The target was a helix-turn-helix domain protein from Rhodomicrobium.

Target sequence: MPDKSLSSETSPAEPPKRKRALPVLAKKRAPDSQPEREIFARNLRKSRIDAGLSQRELAAVTGIAQAHISELENAMHNVCIDTMVKLAQAMRKPLFQMFQP

Starting nanobody, numbered sequentially along the chain: EVQLQASGGGFVQPGGSLRLSCAASGSSLSTYNVGWFRQAPGKEREFVSAIIGRGTTISYYADSVKGRFTISRDNSKNTVYLQMNSLRAEDTATYYCAPLGADFGRGSDDYWGQGTQVTVSS

Predicted complex (target, then binder):
Amino acid sequence: MPDKSLSSETSPAEPPKRKRALPVLAKKRAPDSQPEREIFARNLRKSRIDAGLSQRELAAVTGIAQAHISELENAMHNVCIDTMVKLAQAMRKPLFQMFQP
Amino acid sequence: EVQLQASGGGFVQPGGSLRLSCAASGSSLSTYNVGWFRQAPGKEREFVSAIIGRGTTISYYADSVKGRFTISRDNSKNTVYLQMNSLRAEDTATYYCAPLGADFGRGSDDYWGQGTQVTVSS
Repeated sequence: MPDKSLSSETSPAEPPKRKRALPVLAKKRAPDSQPEREIFARNLRKSRIDAGLSQRELAAVTGIAQAHISELENAMHNVCIDTMVKLAQAMRKPLFQMFQP
Repeated sequence: EVQLQASGGGFVQPGGSLRLSCAASGSSLSTYNVGWFRQAPGKEREFVSAIIGRGTTISYYADSVKGRFTISRDNSKNTVYLQMNSLRAEDTATYYCAPLGADFGRGSDDYWGQGTQVTVSS
């Protein structure tokens, strides 16, 4: 978002104008996400906290940079399958559980 | 605050075994995630193993030691152990224990304290 959303918080005037504005207002850093990215991000954060690990501690045991873990927990980037497997293994979970809503 | 002291290093032949100890004072180890790290001369310090959790214990291992090393915790002795089996020349290093995730400055042994030397002779 430019998140300032010049398309605004005013009462919606008309649905068609919002439709046109949405395609133009796609944010540079907030891509259209796949639902799977957001599900994985939420489960990663929850599983990490439940395991008693900070992002820095998870980085130490996986070798994945802490900044990358932060980006993944905010659904900001694609994640390759090898990274997903590594994180799921660190959480002692089968990968499919990382995708449960 | 917890104070951690690594000990138990020594000389061993390839294929041998050694058990390192990480004794804590000041606080109970059960409130900390503890990691083992090692550093060979001229190389960067690297992660070896960690033990996590207050209830269900989770253990982590670097790929290079998985299957050969076992980390464990004895809360009654406030000590974490690293059992090292099938030792190899490349395991030669100074071994340190520390709270997991601690960010230690480059080039300062004050943050890591005294390590314990493991030497695997060829």

Every structure and binding outcome described here was computed, not measured.

## Candidate 1: I58F

The binder's I58, in CDR2, lay against target R92. Predicted affinity after I58F stood above that of the starting design, and this candidate became the parent. The phenylalanine kept the R92 contact and also reached target A51, probably because its broad ring covered more surface.

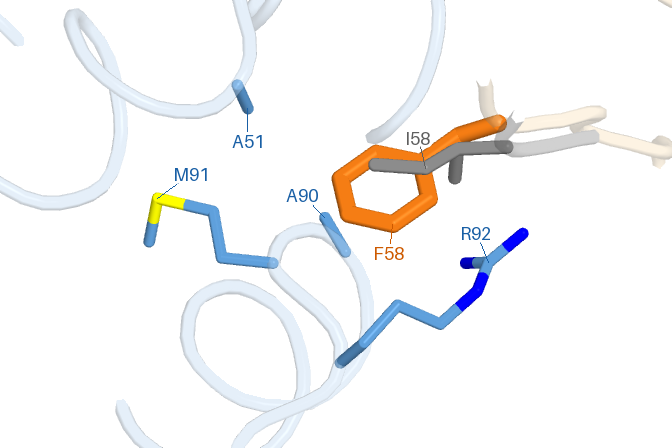
I58F beside target A51, A90, M91 and R92, with the old side chain in gray, the new one in orange and target residues in blue. Here and below, any dashes link polar atoms that lie close in one sampled model; the text follows the consensus of the predictions, so the two can differ.

## Candidate 2: G55R

G55, in the binder's CDR2, had no stable contact with the target. G55R seemed to diminish predicted affinity and was dropped. The arginine found no lasting partner either, so the contacts did not explain the loss.

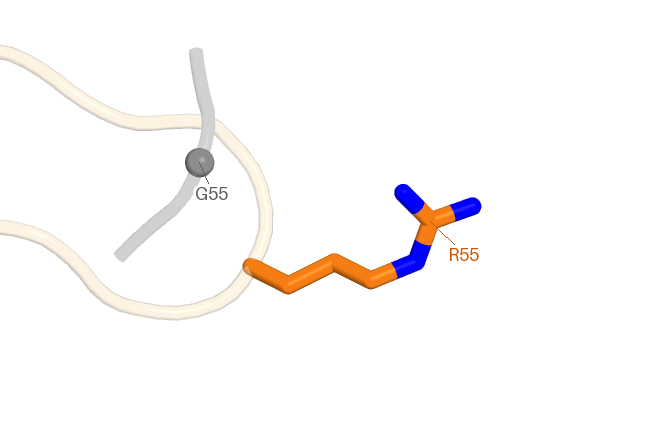
G55R, with the old binder laid onto the new pose and no target residue near enough to draw.

## Candidate 3: S59Q+L100F

The backbone of binder S59, in CDR2, hydrogen-bonded to target R92, while L100, in CDR3, rested on target E57, A60 and V61. Placed in the parent, S59Q+L100F appeared highly unfavorable to predicted binding and was discarded. The complex could not be modelled reliably. A rigid ring may have fitted the leucine's site poorly, but the two swaps were not separated.

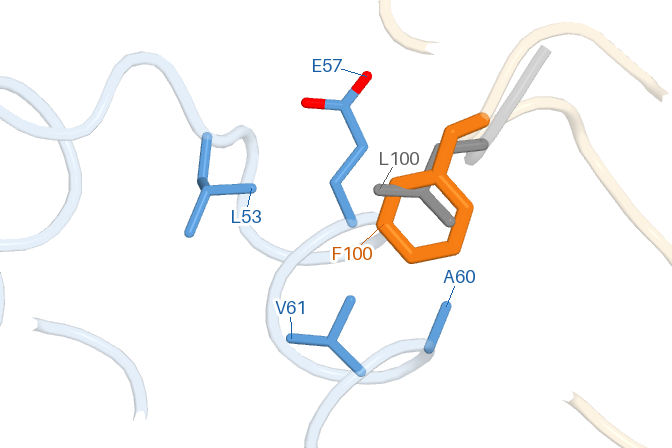
L100F laid onto the earlier pose, near target L53, E57, A60 and V61.

## Candidate 4: L100A

This swap shortened the same binder leucine, which spanned target E57, A60 and V61. Following L100A, the complex showed impaired binding in the prediction, and the parent was kept. Alanine retained only the E57 contact. Binder F104 now touched target A60, but this apparently did not replace the leucine's hydrophobic coverage of the helix.

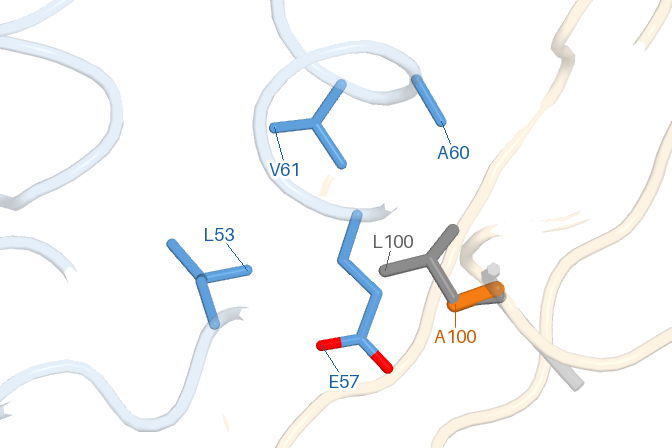
L100A near target L53, E57, A60 and V61.

## Candidate 5: R54S

Binder R54, in CDR2, only grazed target G52. Variant R54S showed a large loss in computed affinity and was set aside. Its position on the target was uncertain. So light a contact did not account for the loss, although the arginine's charge may have mattered near the acidic target E57.

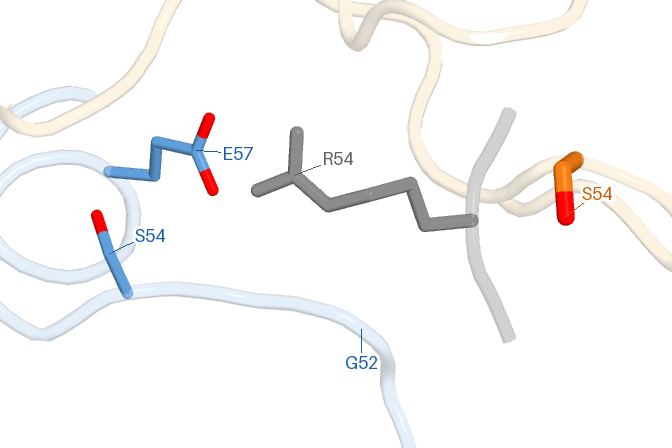
R54S laid onto the earlier pose, near target G52, S54 and E57.

## Candidate 6: N33G

Binder N33, in CDR1, hydrogen-bonded to the backbone of target G52 and to target E57, against which it also rested. Relative to the parent, N33G sharply lowered predicted affinity and was not kept. No dependable binding geometry emerged. Glycine has no side chain, so the swap probably removed a polar link between a target loop and the adjoining helix.

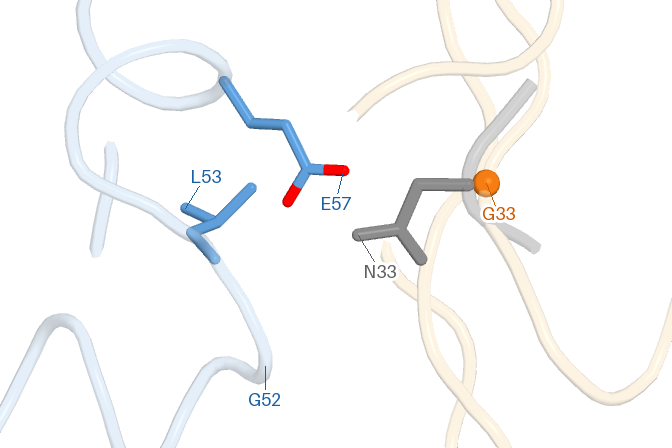
N33G laid onto the earlier pose, near target G52, L53 and E57.

## Candidate 7: T56G

T56, in the binder's CDR2, made no persistent target contact. Modelled affinity after T56G stood far below that of the parent, which was retained. The binder could not be placed with confidence. The contacts offered no explanation, but a second glycine next to binder G55 may have made the loop too flexible.

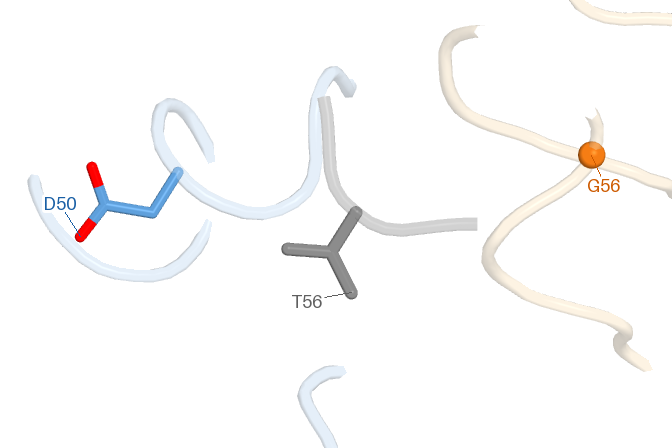
T56G laid onto the earlier pose, near target D50.

## Candidate 8: N33Y

Tyrosine replaced the binder asparagine that linked target G52 and E57. N33Y seemed to diminish predicted affinity severely and was dropped. The model gave no trustworthy arrangement of the complex. With both glycine and tyrosine faring badly, the site probably depended on the particular reach and hydrogen bonding of a short amide.

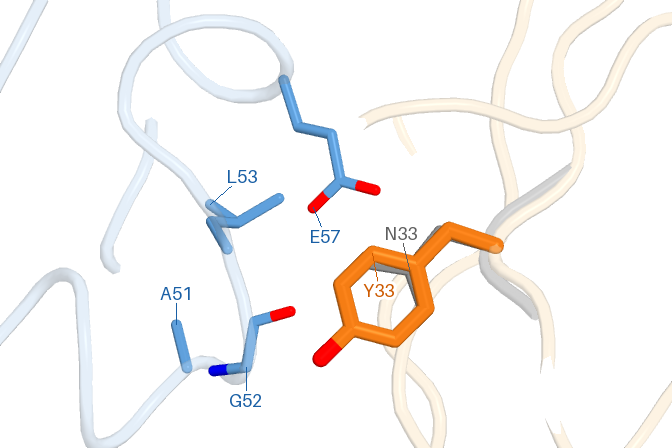
N33Y laid onto the earlier pose, near target A51, G52, L53 and E57.

## Candidate 9: I52L

Binder I52, in CDR2, sat against target L53. In the parent, I52L appeared favorable to predicted binding and was carried forward with I58F. Leucine kept the L53 contact, and the gains arose elsewhere. Binder T56 now lay against target A51 and formed a backbone-to-backbone hydrogen bond with it, and binder F104 met target A60. Moving the side-chain branch away from the backbone may have let CDR2 settle closer.

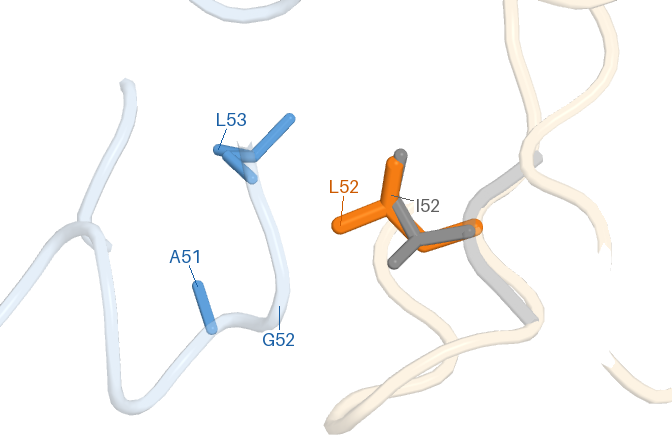
I52L near target A51, G52 and L53.

## Candidate 10: L52M+F58W

Binder L52 touched target L53, and binder F58 touched target A51 and R92. Following L52M+F58W, the modelled complex showed greatly impaired binding, and the parent stood. Both new residues kept those partners, but binder T56 lost its packing and backbone hydrogen bond with A51. The longer methionine, the larger ring, or both may have displaced the loop.

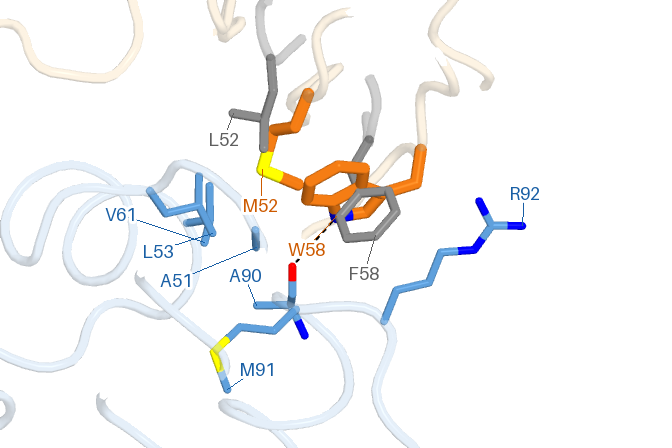
L52M+F58W near target A51, L53, V61, A90, M91 and R92.

## Candidate 11: N33H+R54M

Binder N33 hydrogen-bonded to target G52 and E57, and in this parent binder R54 formed a salt bridge with E57. Variant N33H+R54M gave a large loss in predicted affinity and was discarded. Its docking was unresolved. Methionine cannot form a salt bridge, and histidine differs from asparagine in size and bonding geometry, so either swap could have disrupted recognition of E57.

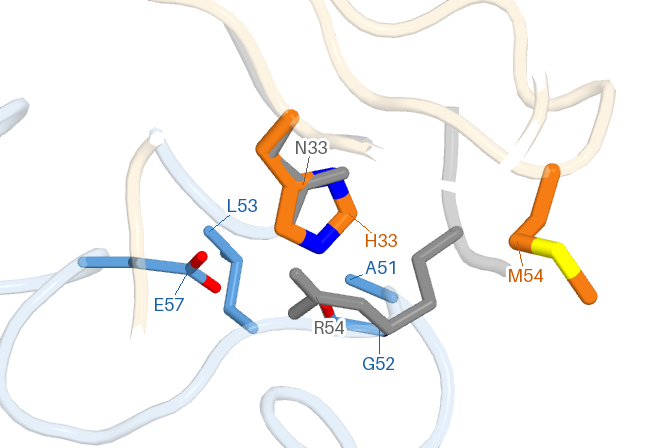
N33H+R54M laid onto the earlier pose, near target A51, G52, L53 and E57.

## Candidate 12: L52A

This swap trimmed the binder leucine that faced target L53. With the parent as the baseline, L52A greatly lowered computed affinity and was not adopted. No reliable complex was obtained. A methyl group was probably too short to supply the hydrophobic contact that isoleucine and leucine had made.

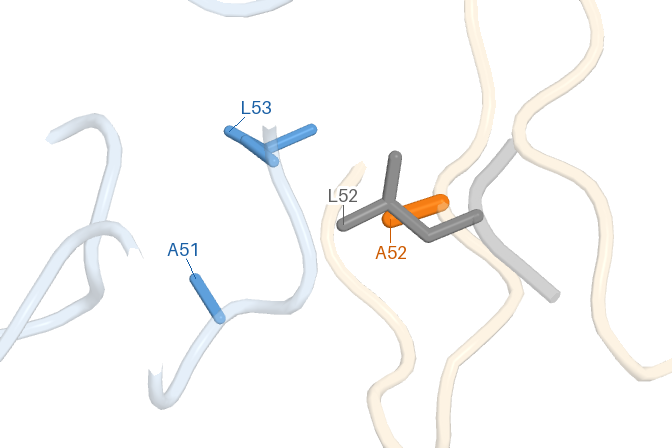
L52A near target A51 and L53.

## Candidate 13: T56A+D103R

Binder T56 rested on target A51 and hydrogen-bonded to its backbone through both main chain and side chain. Binder D103, in CDR3, had no regular target partner. Predicted affinity after T56A+D103R stood above that of the parent, and both swaps were carried forward.

Alanine lacked the hydroxyl but preserved the packing and the backbone-to-backbone bond with A51. Binder R103 lay near target R56, a normally repulsive pairing of like charges, and binder F104 lost its contact with target A60. These changes did not explain the gain, and neither swap could be credited alone.

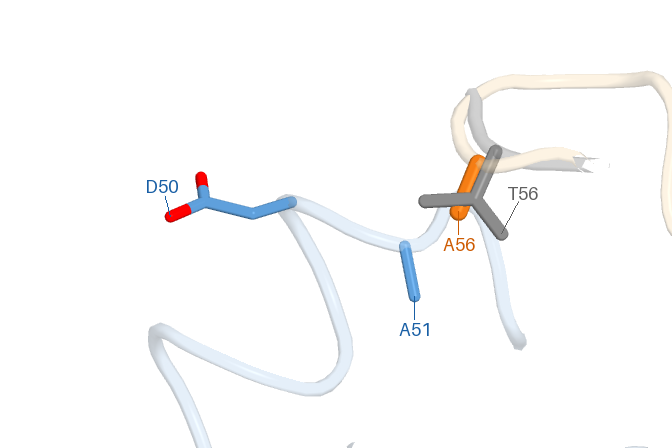
T56A near target D50 and A51.

## Candidate 14: F58M

In this parent, binder F58 lay across target M91 and R92. F58M seemed to diminish modelled affinity and was dropped. Methionine kept R92 but touched target A51 in place of M91. Since isoleucine had also trailed phenylalanine, a flat ring probably suited this surface better than an aliphatic chain.

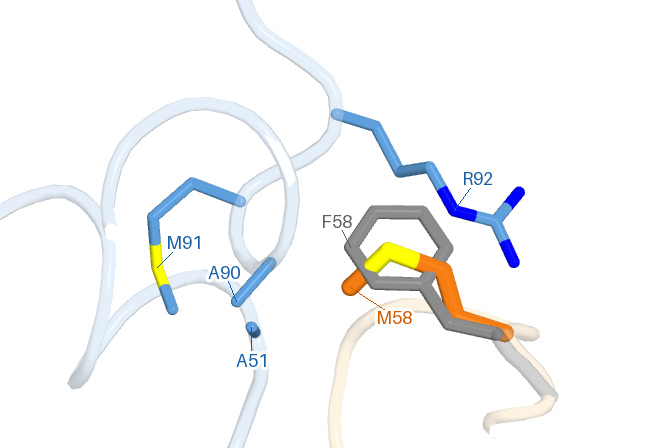
F58M near target A51, A90, M91 and R92, with the old binder laid onto the new pose.

## Candidate 15: A56L

Binder A56 sat against target A51, joined to it by a hydrogen bond between their backbones. In the parent, A56L appeared unfavorable to predicted binding and was not retained. Leucine only brushed target A51 and G52, and the backbone bond disappeared. Binder L52 also lost target L53, while binder R54 lost its hydrogen bond to G52 and its salt bridge with target E57. The added bulk probably pushed CDR2 away.

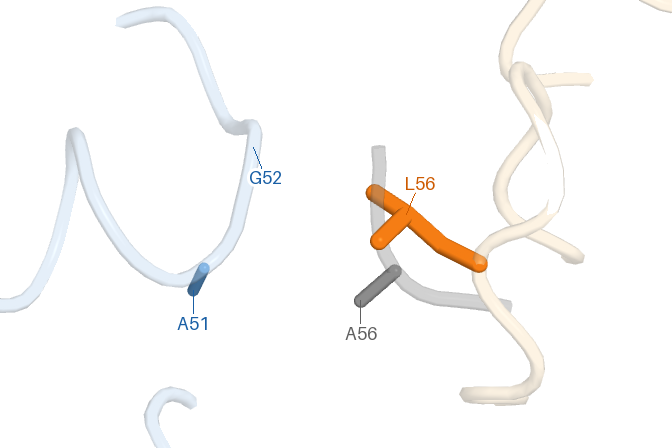
A56L near target A51 and G52, with the old binder laid onto the new pose.

## Candidate 16: L100K

Binder L100 still covered target E57, A60 and V61. Following L100K, the complex showed severely impaired binding in the prediction, and the parent was kept. The binding mode was uncertain. Although lysine could in principle pair with E57, its charge was probably ill suited to the nonpolar A60 and V61.

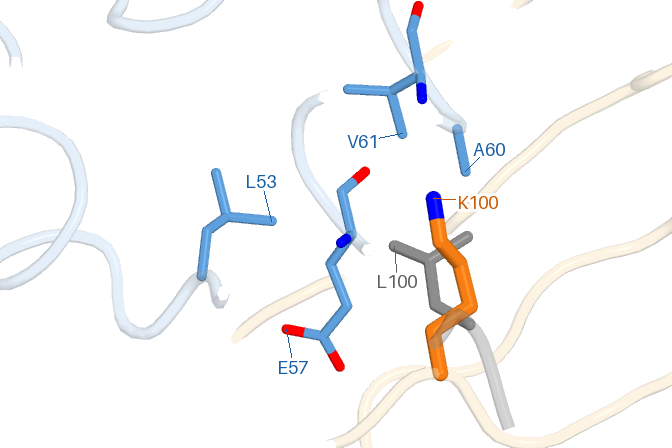
L100K laid onto the earlier pose, near target L53, E57, A60 and V61.

## Candidate 17: L52E+F58Y

Binder L52 contacted target L53, and binder F58 contacted target M91 and R92. Variant L52E+F58Y gave a large loss in expected affinity and was set aside. The model could not position it convincingly. A carboxylate facing L53 was a plausible cause, but the tyrosine's added hydroxyl was not tested separately.

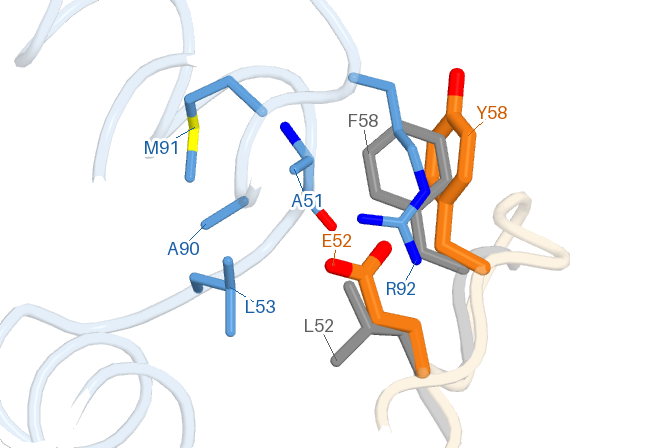
L52E+F58Y laid onto the earlier pose, near target A51, L53, A90, M91 and R92.

## Final design

Candidate 13 was the best overall, carrying I52L+T56A+I58F+D103R. Its predicted binding was far better than that of the starting design, and its interface was modelled with confidence.

Final sequence: EVQLQASGGGFVQPGGSLRLSCAASGSSLSTYNVGWFRQAPGKEREFVSAILGRGATFSYYADSVKGRFTISRDNSKNTVYLQMNSLRAEDTATYYCAPLGARFGRGSDDYWGQGTQVTVSS

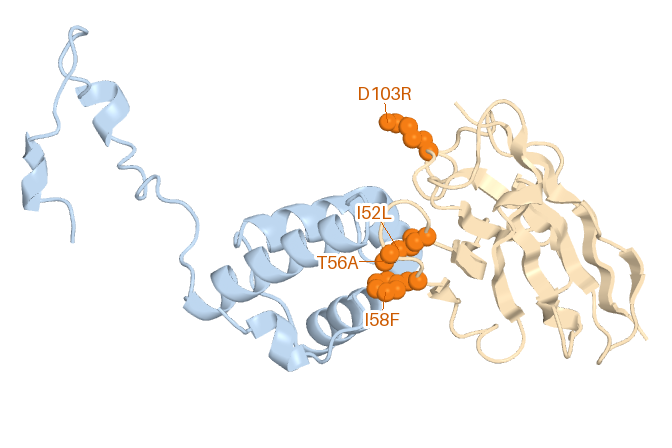
The whole final complex, with the target in pale blue, the binder in pale orange and side chains that differ from the start as orange spheres.

## What the target wanted from a binder

The predictions favored polar partners for target G52 and E57, supplied by the short amide of binder N33 and the long, positive side chain of binder R54. Around them, they favored closely fitted hydrophobic residues: binder L52 against target L53, L100 across target E57, A60 and V61, and F58 over target M91 and R92. Binder position 56 appeared to need a small residue other than glycine, allowing its backbone to bond with target A51.

Binder S59 bonded to target R92 through its backbone. In the framework, F47 and Y60 covered target V61, and Y60 also touched and hydrogen-bonded to target A90. None of these was varied alone, nor was position 103, so their preferences remained open.

On the binder, the predictions argued against replacing N33 or R54, shrinking either leucine, putting lysine at 100 or arginine at 55, and using glycine or a bulky residue at 56. Larger rings at 58 or 100 and methionine or glutamate at 52 fared badly too, but were seen only in paired swaps.